A glutamate on a helix of the target, a DUF1353 domain-containing protein from Rhodospirillales, sat among small and nonpolar side chains at the site facing a helical minibinder. All structures and outcomes described here came from computational prediction, and none was measured in a laboratory.

Target sequence: MFLPSSAFRNVAFETPLRIERAIEAVRRDGARVEAILLAPYRVSFDWRNSRWSLTVPAGFKAAPSVPPALHGIVPFWGALFEASICHDYAYWTRCFDTDDSKGGRSHADALLASLMRSGGADFADTAEVYTAVNAFGGSHYFVNAYQPKNGLKLESGK

Starting binder sequence: NKSKKEEEKELKKLFKKGLDFFNEVVEEAKKNKSPEETKEIAVNAFDIIMLKLVKKFGKRHPKLVKKMYKILAKPLLKVLNQ

Structure prediction before any mutation:
């Protein structure tokens, strides 16, 4: 079984996740918005020998997708939902496309797995979610353009 | 404690959901990933389903879990042999 969860280590959840539920909101990519962030949501981690943070801004219209095959199998409102906010944001901004690797989508999927494991999801549930997003996510990832201001920051030296 | 018949019903339901998951992720991968990536996804889906079945039902239902393995192995081998 393949789960690239070792790429992101020493995860810290720096802020609580504060949201309001969205009702009948749709993003420009056609996704159903599930939540709107009331405050920034910040996580930090070790990645490629440096400390980084990802901040999902207040006002972000989060549309985390759970493939239909996962409905009723993996709890949505636990570690998956919180991790999926960051994953959706990383897809929306393509923030990982600016590193020296061309695997930005793969990095976002690995981050999802790392955040789920750090948030208490078991290995099998994490592997199932990772496998689903890795299979389905291309149609969501490549429709977005990289955004120069995207909340991913190098924190080395701080 | 649940009866053995109730557990067999739960096992078959979990397997059906697992088979649906396998088929969905494999069919999606065929559309937009290399054959090698598609094979990796198929193996992952197979292993996840079997890990869950063995963990929950392996001690009390070993024959049925083995049967589910054989059923799922057929579509897996078709993907691996493409």
């Amino acid at each position: 079984m393949f789960l690239p969860s070792s790429a992101f280590r020493n995860v810290a959840f720096e802020t609580p996740l504060r949201i309001e539920r969205a009702i009948e909101a749709v993003r420009r990519d056609g996704a159903r918005v599930e939540a709107i962030l009331l405050a920034p949501y910040r996580v930090s981690f070790d990645w490629r020998n440096s400390r980084w943070s990802l901040t999902v801004p207040a006002g972000f219209k989060a549309a985390p997708s759970v493939p239909p095959a996962l409905h009723g199998i993996v709890p949505f409102w636990g570690a998956l939902f919180e991790a999926s906010i960051c994953h959706d944001y990383a897809y929306w901004t393509r923030c990982f496309d600016t590193d020296d690797s061309k695997g930005g989508r793969s990095h976002a999927d690995a981050l999802l797995a790392s955040l789920m494991r750090s948030g208490g999801a078991d290995f099998a549930d994490t592997a199932e979610v990772y496998t689903a997003v890795n299979a389905f996510g291309g149609s969501h990832y490549f429709v977005n353009a990289y955004q120069p201001k995207n909340g991913l920051k190098l924190e080395s030296g701080k | 404690n649940k009866s053995k018949k109730e557990e067999e019903k739960e096992l078959k339901k979990l397997f059906k959901k697992g088979l649906d998951f396998f088929n969905e992720v494999v069919e999606e991968a065929k559309k937009n990933k290399s054959p090698e990536e598609t094979k990796e996804i198929a193996v992952n889906a197979f292993d996840i389903i079997m890990l869950k079945l063995v963990k929950k039902f392996g001690k009390r239902h070993p024959k049925l879990v083995k049967k589910m393995y054989k059923i799922l192995a057929k579509p897996l081998l078709k993907v691996l042999n493409q």

That glutamate was target Glu128. In the starting model, binder Phe21 and Ile48 lay against it and binder Lys52 paired with its charge. Each candidate was made by editing the running best binder, initially the starting design.

The first candidate combined Ile41 to Ala, Asn44 to His and Lys52 to Arg in helix 2, and was predicted to bind far more weakly. Ile41 had contacted target Ala135, Asn44 had hydrogen-bonded to target Phe2 and Thr131, and Lys52 had formed salt bridges with target Asp125 and Glu128. No reliable binding arrangement emerged, and the loss could not be assigned to one edit.

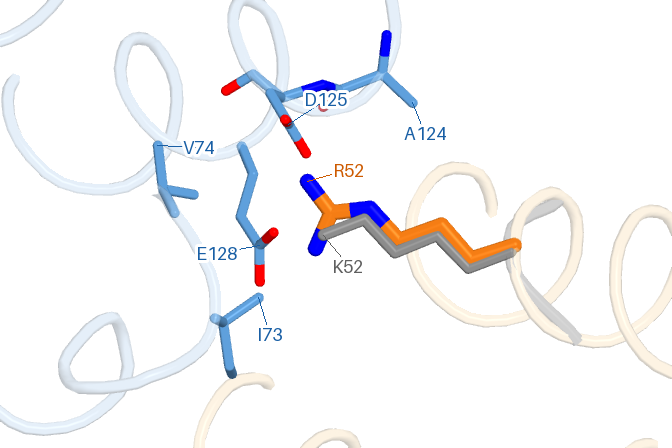
Lys52 to Arg, overlaid on the earlier pose near target Ala124, Asp125 and Glu128, with the old side chain gray, the new one orange and target residues blue. In every panel, a dashed line is a polar contact in that particular model; some don't hold up in repeat predictions, and the text doesn't count them.

Introducing Leu51 to Val in helix 2 left predicted binding about the same. Both side chains only grazed target Ala124, so shortening this one probably sacrificed little. The edit was not kept.

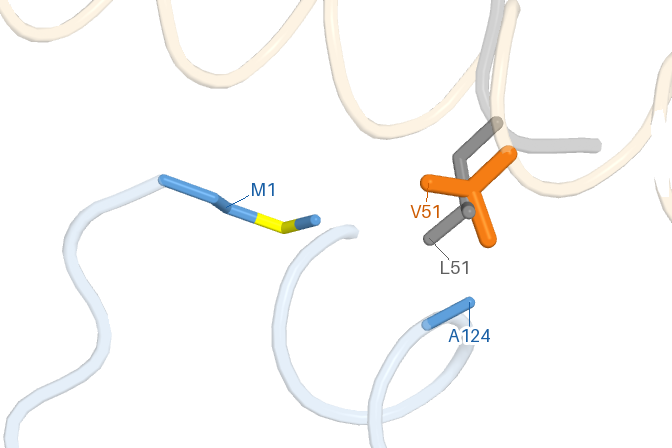
Leu51 to Val near target Met1 and Ala124.

For Ile48 to Ser, also in helix 2, computed affinity was essentially flat. Serine still met target Ala127 and Glu128 but no longer reached Met1. Binder Lys52 gained a hydrogen bond to the backbone of target Ile73, possibly offsetting that loss. Isoleucine was retained.

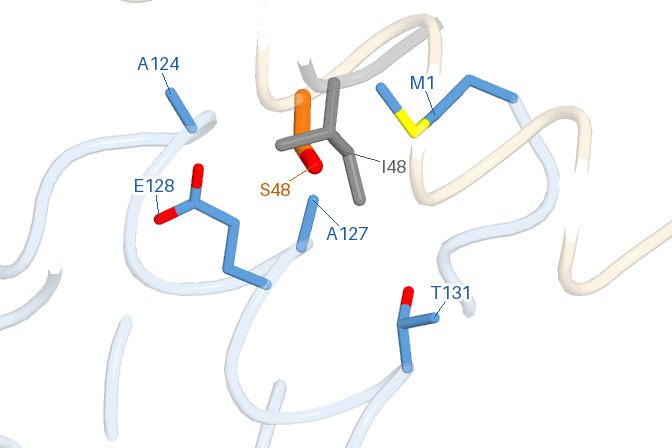
Ile48 to Ser near target Met1, Ala127 and Glu128.

The Glu28 to Arg variant was expected to bind much more weakly than the running best. Glu28, in helix 1, had rested against target Phe136. Arginine lengthened the side chain and reversed its charge, but without a dependable model of the complex, neither change could be singled out.

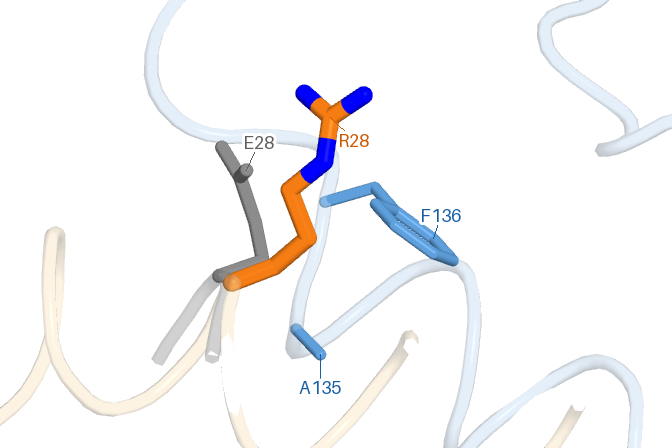
Glu28 to Arg near target Ala135 and Phe136.

In this binder, Val25 to Ile sharply reduced predicted binding. Valine in helix 1 had fitted against target Ala135, and the variant could not be placed with confidence. Because the edit added only one carbon, space beside the target helix may have been tight.

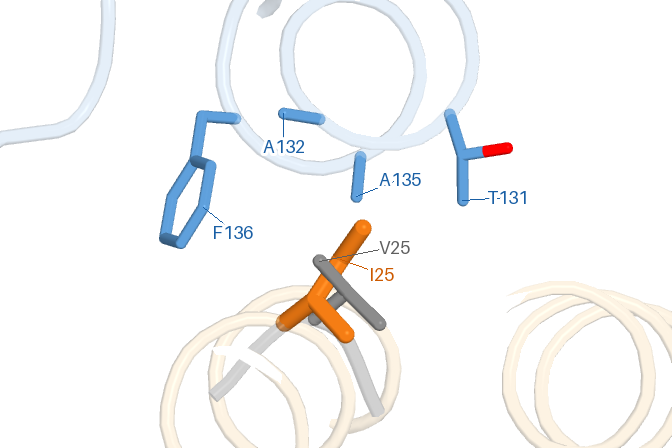
Val25 to Ile near target Thr131, Ala132, Ala135 and Phe136.

Introducing Glu28 to Asp greatly lowered predicted binding. Aspartate kept the charge but shortened the side chain that had met target Phe136, and no trustworthy complex resulted. Negative charge alone was apparently insufficient here.

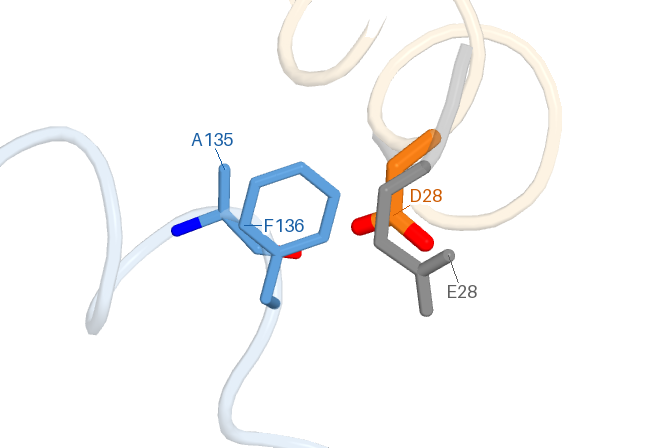
Glu28 to Asp near target Ala135 and Phe136.

With Phe21 to Asn, computed affinity fell steeply. The ring, projecting from helix 1, had spanned target Ala69, Leu70, Glu128 and Thr131, bridging a loop and a helix. The variant's placement was uncertain, and a small polar amide probably could not cover that surface.

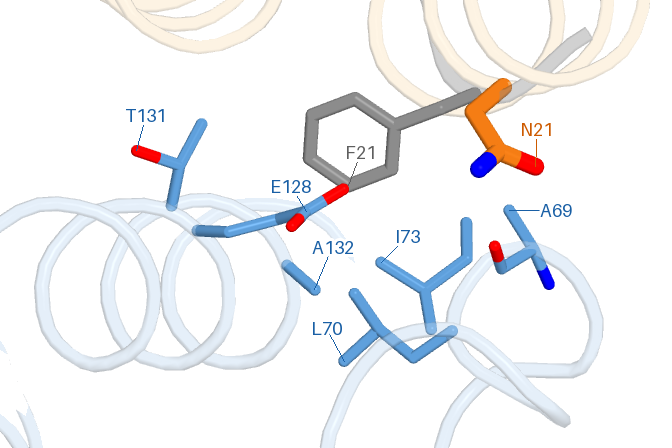
Phe21 to Asn, overlaid on the earlier pose near target Ala69, Leu70, Glu128 and Thr131.

The Ile48 to Thr variant was expected to bind more weakly than the running best. Isoleucine had touched target Met1, Ala127 and Glu128, whereas threonine gave no reliable arrangement. Since the smaller serine had been tolerated, lost bulk alone did not explain this.

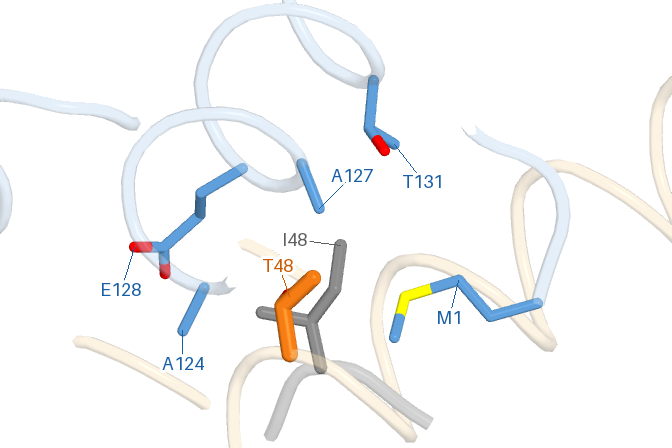
Ile48 to Thr near target Met1, Ala127 and Glu128.

In this binder, Phe21 to His severely reduced predicted binding. Histidine offered a ring, though a smaller and more polar one, and again no dependable complex emerged. Together with asparagine, it suggested that the patch between target Ala69 and Thr131 favored a large hydrophobic face.

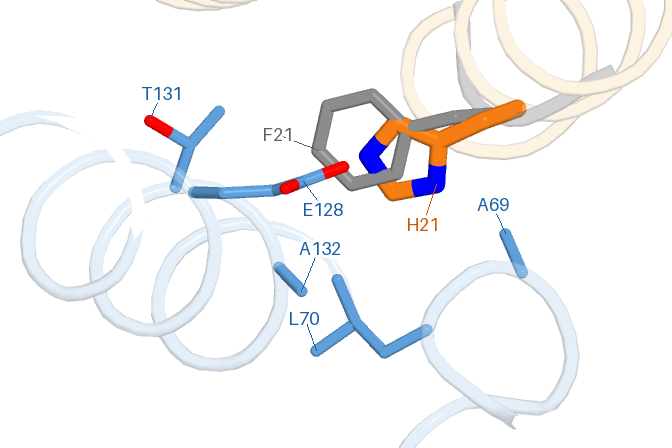
Phe21 to His, overlaid on the earlier pose near target Ala69, Leu70, Glu128 and Thr131.

Introducing Glu24 to Met in helix 1 raised predicted binding. Glutamate had touched target Ala69 and hydrogen-bonded to its backbone. Methionine gave up that bond but lay against both Pro68 and Ala69, while binder Lys33 gained a hydrogen bond to target Asn134. A flexible nonpolar chain plausibly suited this nonpolar stretch of loop better than a charge. This candidate became the running best.

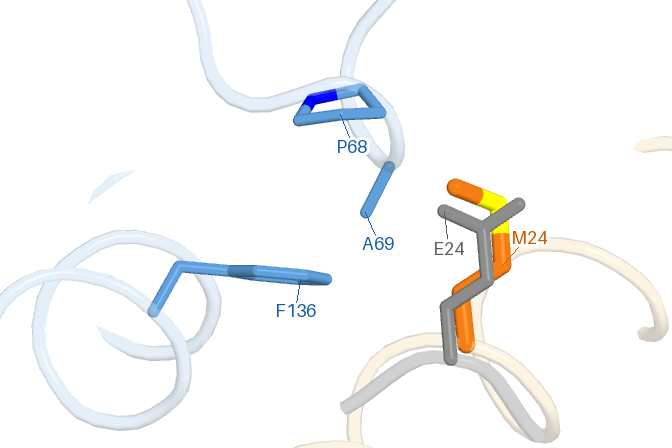
Glu24 to Met near target Pro68 and Ala69.

When Ile48 to Thr was tested alongside Met24, computed affinity went down. Threonine preserved the contacts with target Met1, Ala127 and Glu128, and binder Lys17, Phe21 and Lys52 gained packing against target Ile73, Leu70 and Glu128, respectively. The contacts did not account for the decline.

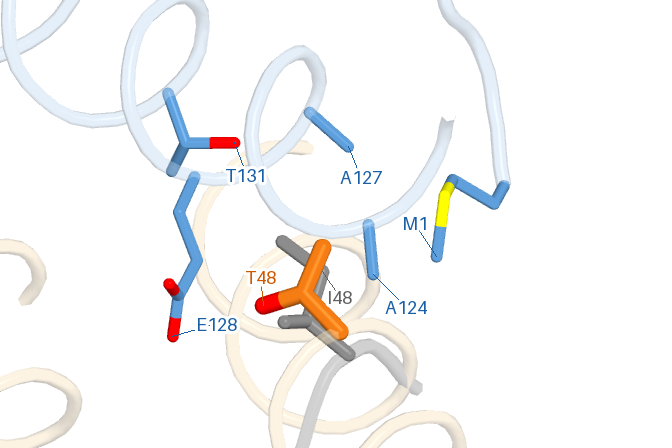
Ile48 to Thr near target Met1, Ala127 and Glu128.

The Lys52 to Arg variant was expected to bind more strongly than the running best. Arginine kept the packing on target Ala124 and the salt bridges with Asp125 and Glu128, and added a hydrogen bond to the Ala124 backbone, although binder Lys33 lost its newer bond to target Asn134. The broad guanidinium group could probably serve more partners than lysine's single amine. The edit was carried forward, and its effect here suggested that the first candidate had suffered from its other edits or their combination.

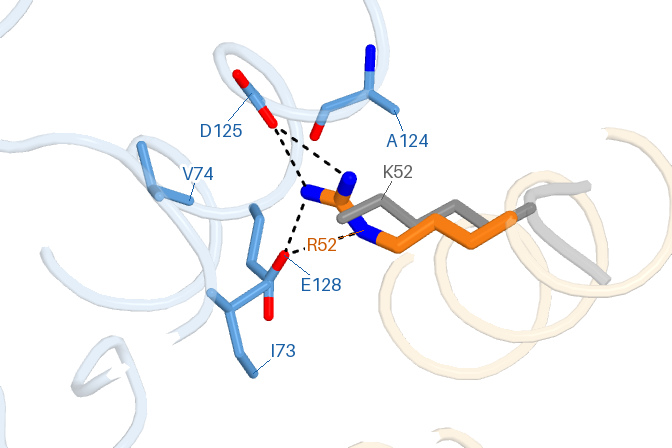
Lys52 to Arg near target Ala124, Asp125 and Glu128.

In this binder, Glu28 to Leu greatly reduced predicted binding. A hydrophobic side chain might have suited target Phe136, yet the complex could not be modelled reliably. With arginine and aspartate also disfavored, glutamate's reach and charge may both have mattered, though its contact with the ring did not show why.

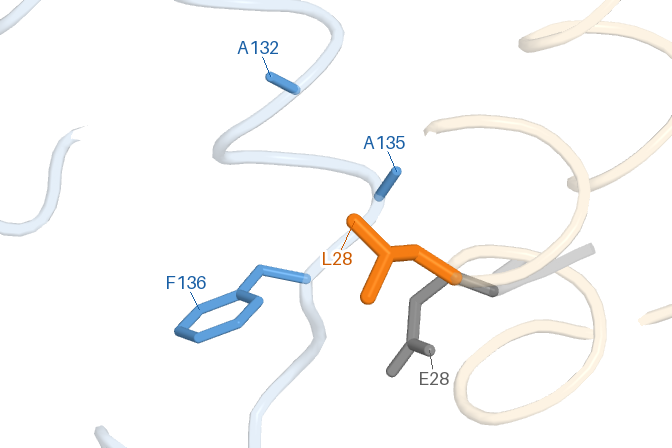
Glu28 to Leu near target Ala132, Ala135 and Phe136.

Introducing Lys17 to Tyr, Phe21 to Tyr and Asn44 to Trp together lowered predicted binding. In helix 1, Tyr17 extended beyond target Ile73 to Leu70 and Glu128, while Tyr21 gained Leu70 but lost Ala69 and Thr131. Both tyrosines hydrogen-bonded to Glu128. Trp44 spread across target Met1, Phe2, Leu3, Ala127 and Thr131, trading a bond to the Phe2 backbone for one to Thr131. Binder Met24, Val25 and Asp47 lost interactions with target Ala69, Ala135 and Met1, respectively, so the added bulk may collectively have shifted the binder.

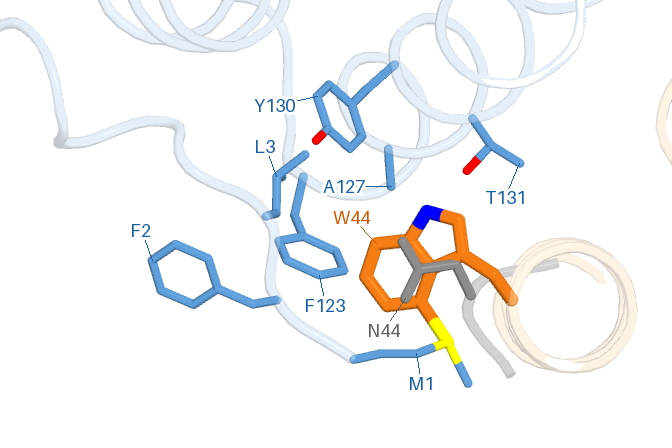
Asn44 to Trp near target Met1, Phe2, Leu3, Ala127 and Thr131.

For Ile48 to Ser, now alongside Met24 and Arg52, computed affinity dropped sharply. Serine again lost target Met1. This time binder Arg52 also lost its bond to the target Ala124 backbone, while binder Lys55 gained a salt bridge with target Asp122. Isoleucine may have helped position the arginine, which would explain why serine had been tolerated earlier.

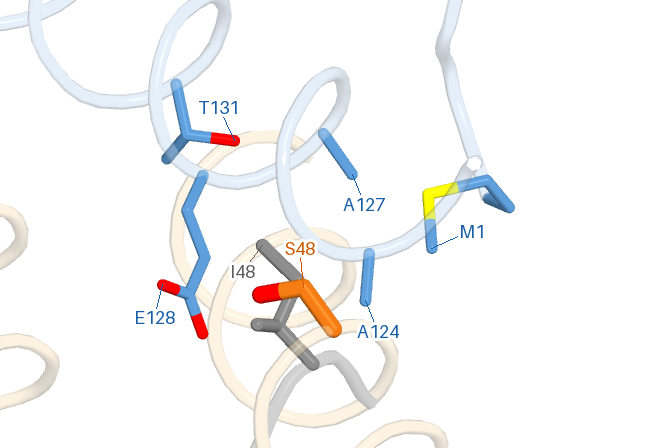
Ile48 to Ser near target Met1, Ala124, Ala127 and Glu128.

The Leu19 to Glu variant was expected to bind more weakly than the running best. Neither residue at this helix 1 position made lasting contact with the target, but binder Leu51 lost its packing on target Phe123. The new charge may have acted indirectly by disturbing the binder's own helical packing.

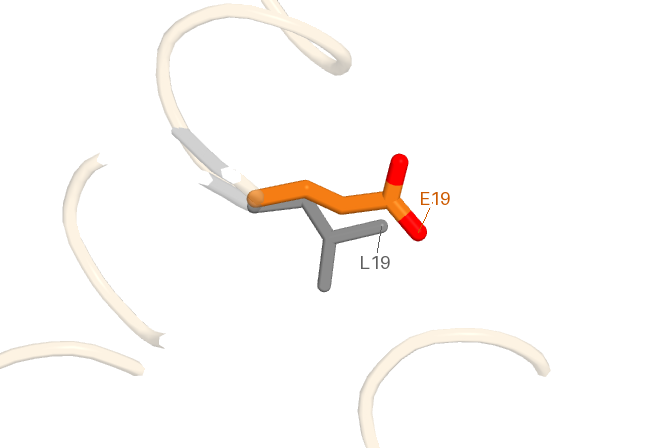
Leu19 to Glu, with no target residue close enough to be drawn.

In this binder, Ile48 to Met strongly reduced predicted binding. Methionine retained target Ala127 and Glu128 but lost Met1. Hydrophobicity alone therefore seemed insufficient, and isoleucine's particular shape may have fitted better, although the contacts did not explain the size of the drop.

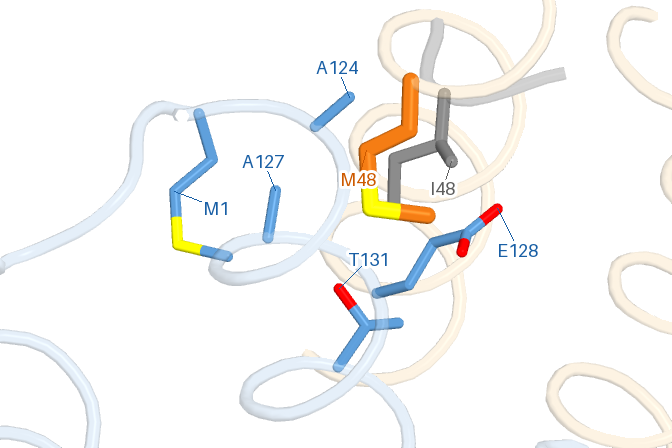
Ile48 to Met near target Met1, Ala127 and Glu128.

Introducing Lys17 to Arg, Asn44 to Leu and Val65 to Ile together raised predicted binding. Arg17 exchanged packing on target Ile73 for a salt bridge with Glu128. Leu44 replaced asparagine's contacts with target Phe2 and Thr131, including a backbone hydrogen bond, with packing on Met1 and Tyr130. Position 65, in helix 3, remained out of steady contact. Binder Val25 and Ile41 gained target Thr131 and binder Lys33 regained its bond to target Asn134, while Ile41 lost Ala135 and binder Asp47 lost its bond to the target Met1 backbone. The new charge pair and nonpolar packing may both have helped, but no edit was isolated. All three were kept.

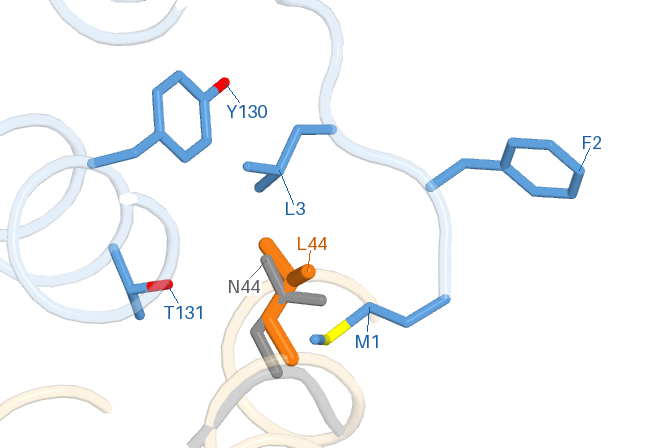
Asn44 to Leu near target Met1, Phe2, Tyr130 and Thr131.

This candidate was the best overall, carrying Lys17 to Arg, Glu24 to Met, Asn44 to Leu, Lys52 to Arg and Val65 to Ile. Its interface was modelled with confidence, and its predicted binding far exceeded that of the starting design.

Final binder sequence: NKSKKEEEKELKKLFKRGLDFFNMVVEEAKKNKSPEETKEIAVLAFDIIMLRLVKKFGKRHPKLIKKMYKILAKPLLKVLNQ

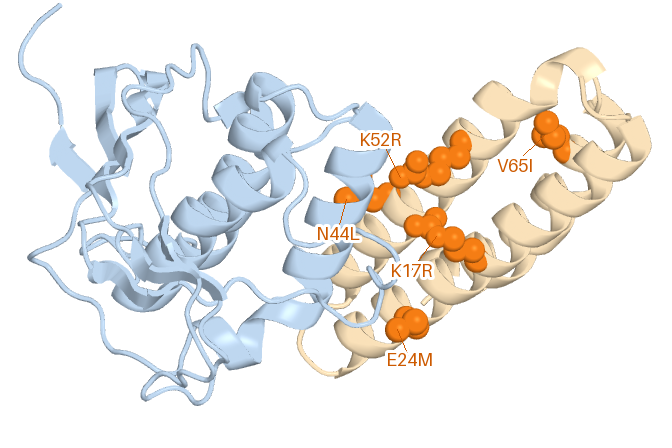
The final complex, with the target pale blue, the binder pale orange and side chains that differ from the start shown as orange spheres.

Overall, the predictions favored closely fitted nonpolar packing around the target helix, with positive charge beside its acidic residues. On binder helix 1, they favored phenylalanine at 21 across target Ala69, Glu128 and Thr131, methionine at 24 against the Ala69 loop, compact valine at 25 against Thr131 and Ala135, and glutamate at 28 beside Phe136. On helix 2, they favored isoleucine at 48 against target Met1, Ala127 and Glu128, and arginine at 52 engaging Ala124, Asp125 and Glu128. Binder Arg17 facing target Glu128, and binder Leu44 against target Met1 and Tyr130, were supported only as part of a combination. The changes to avoid were smaller polar residues at 21, extra bulk at 25, replacement of Glu28 or Ile48, negative charge at 19, and several larger aromatic side chains introduced at once.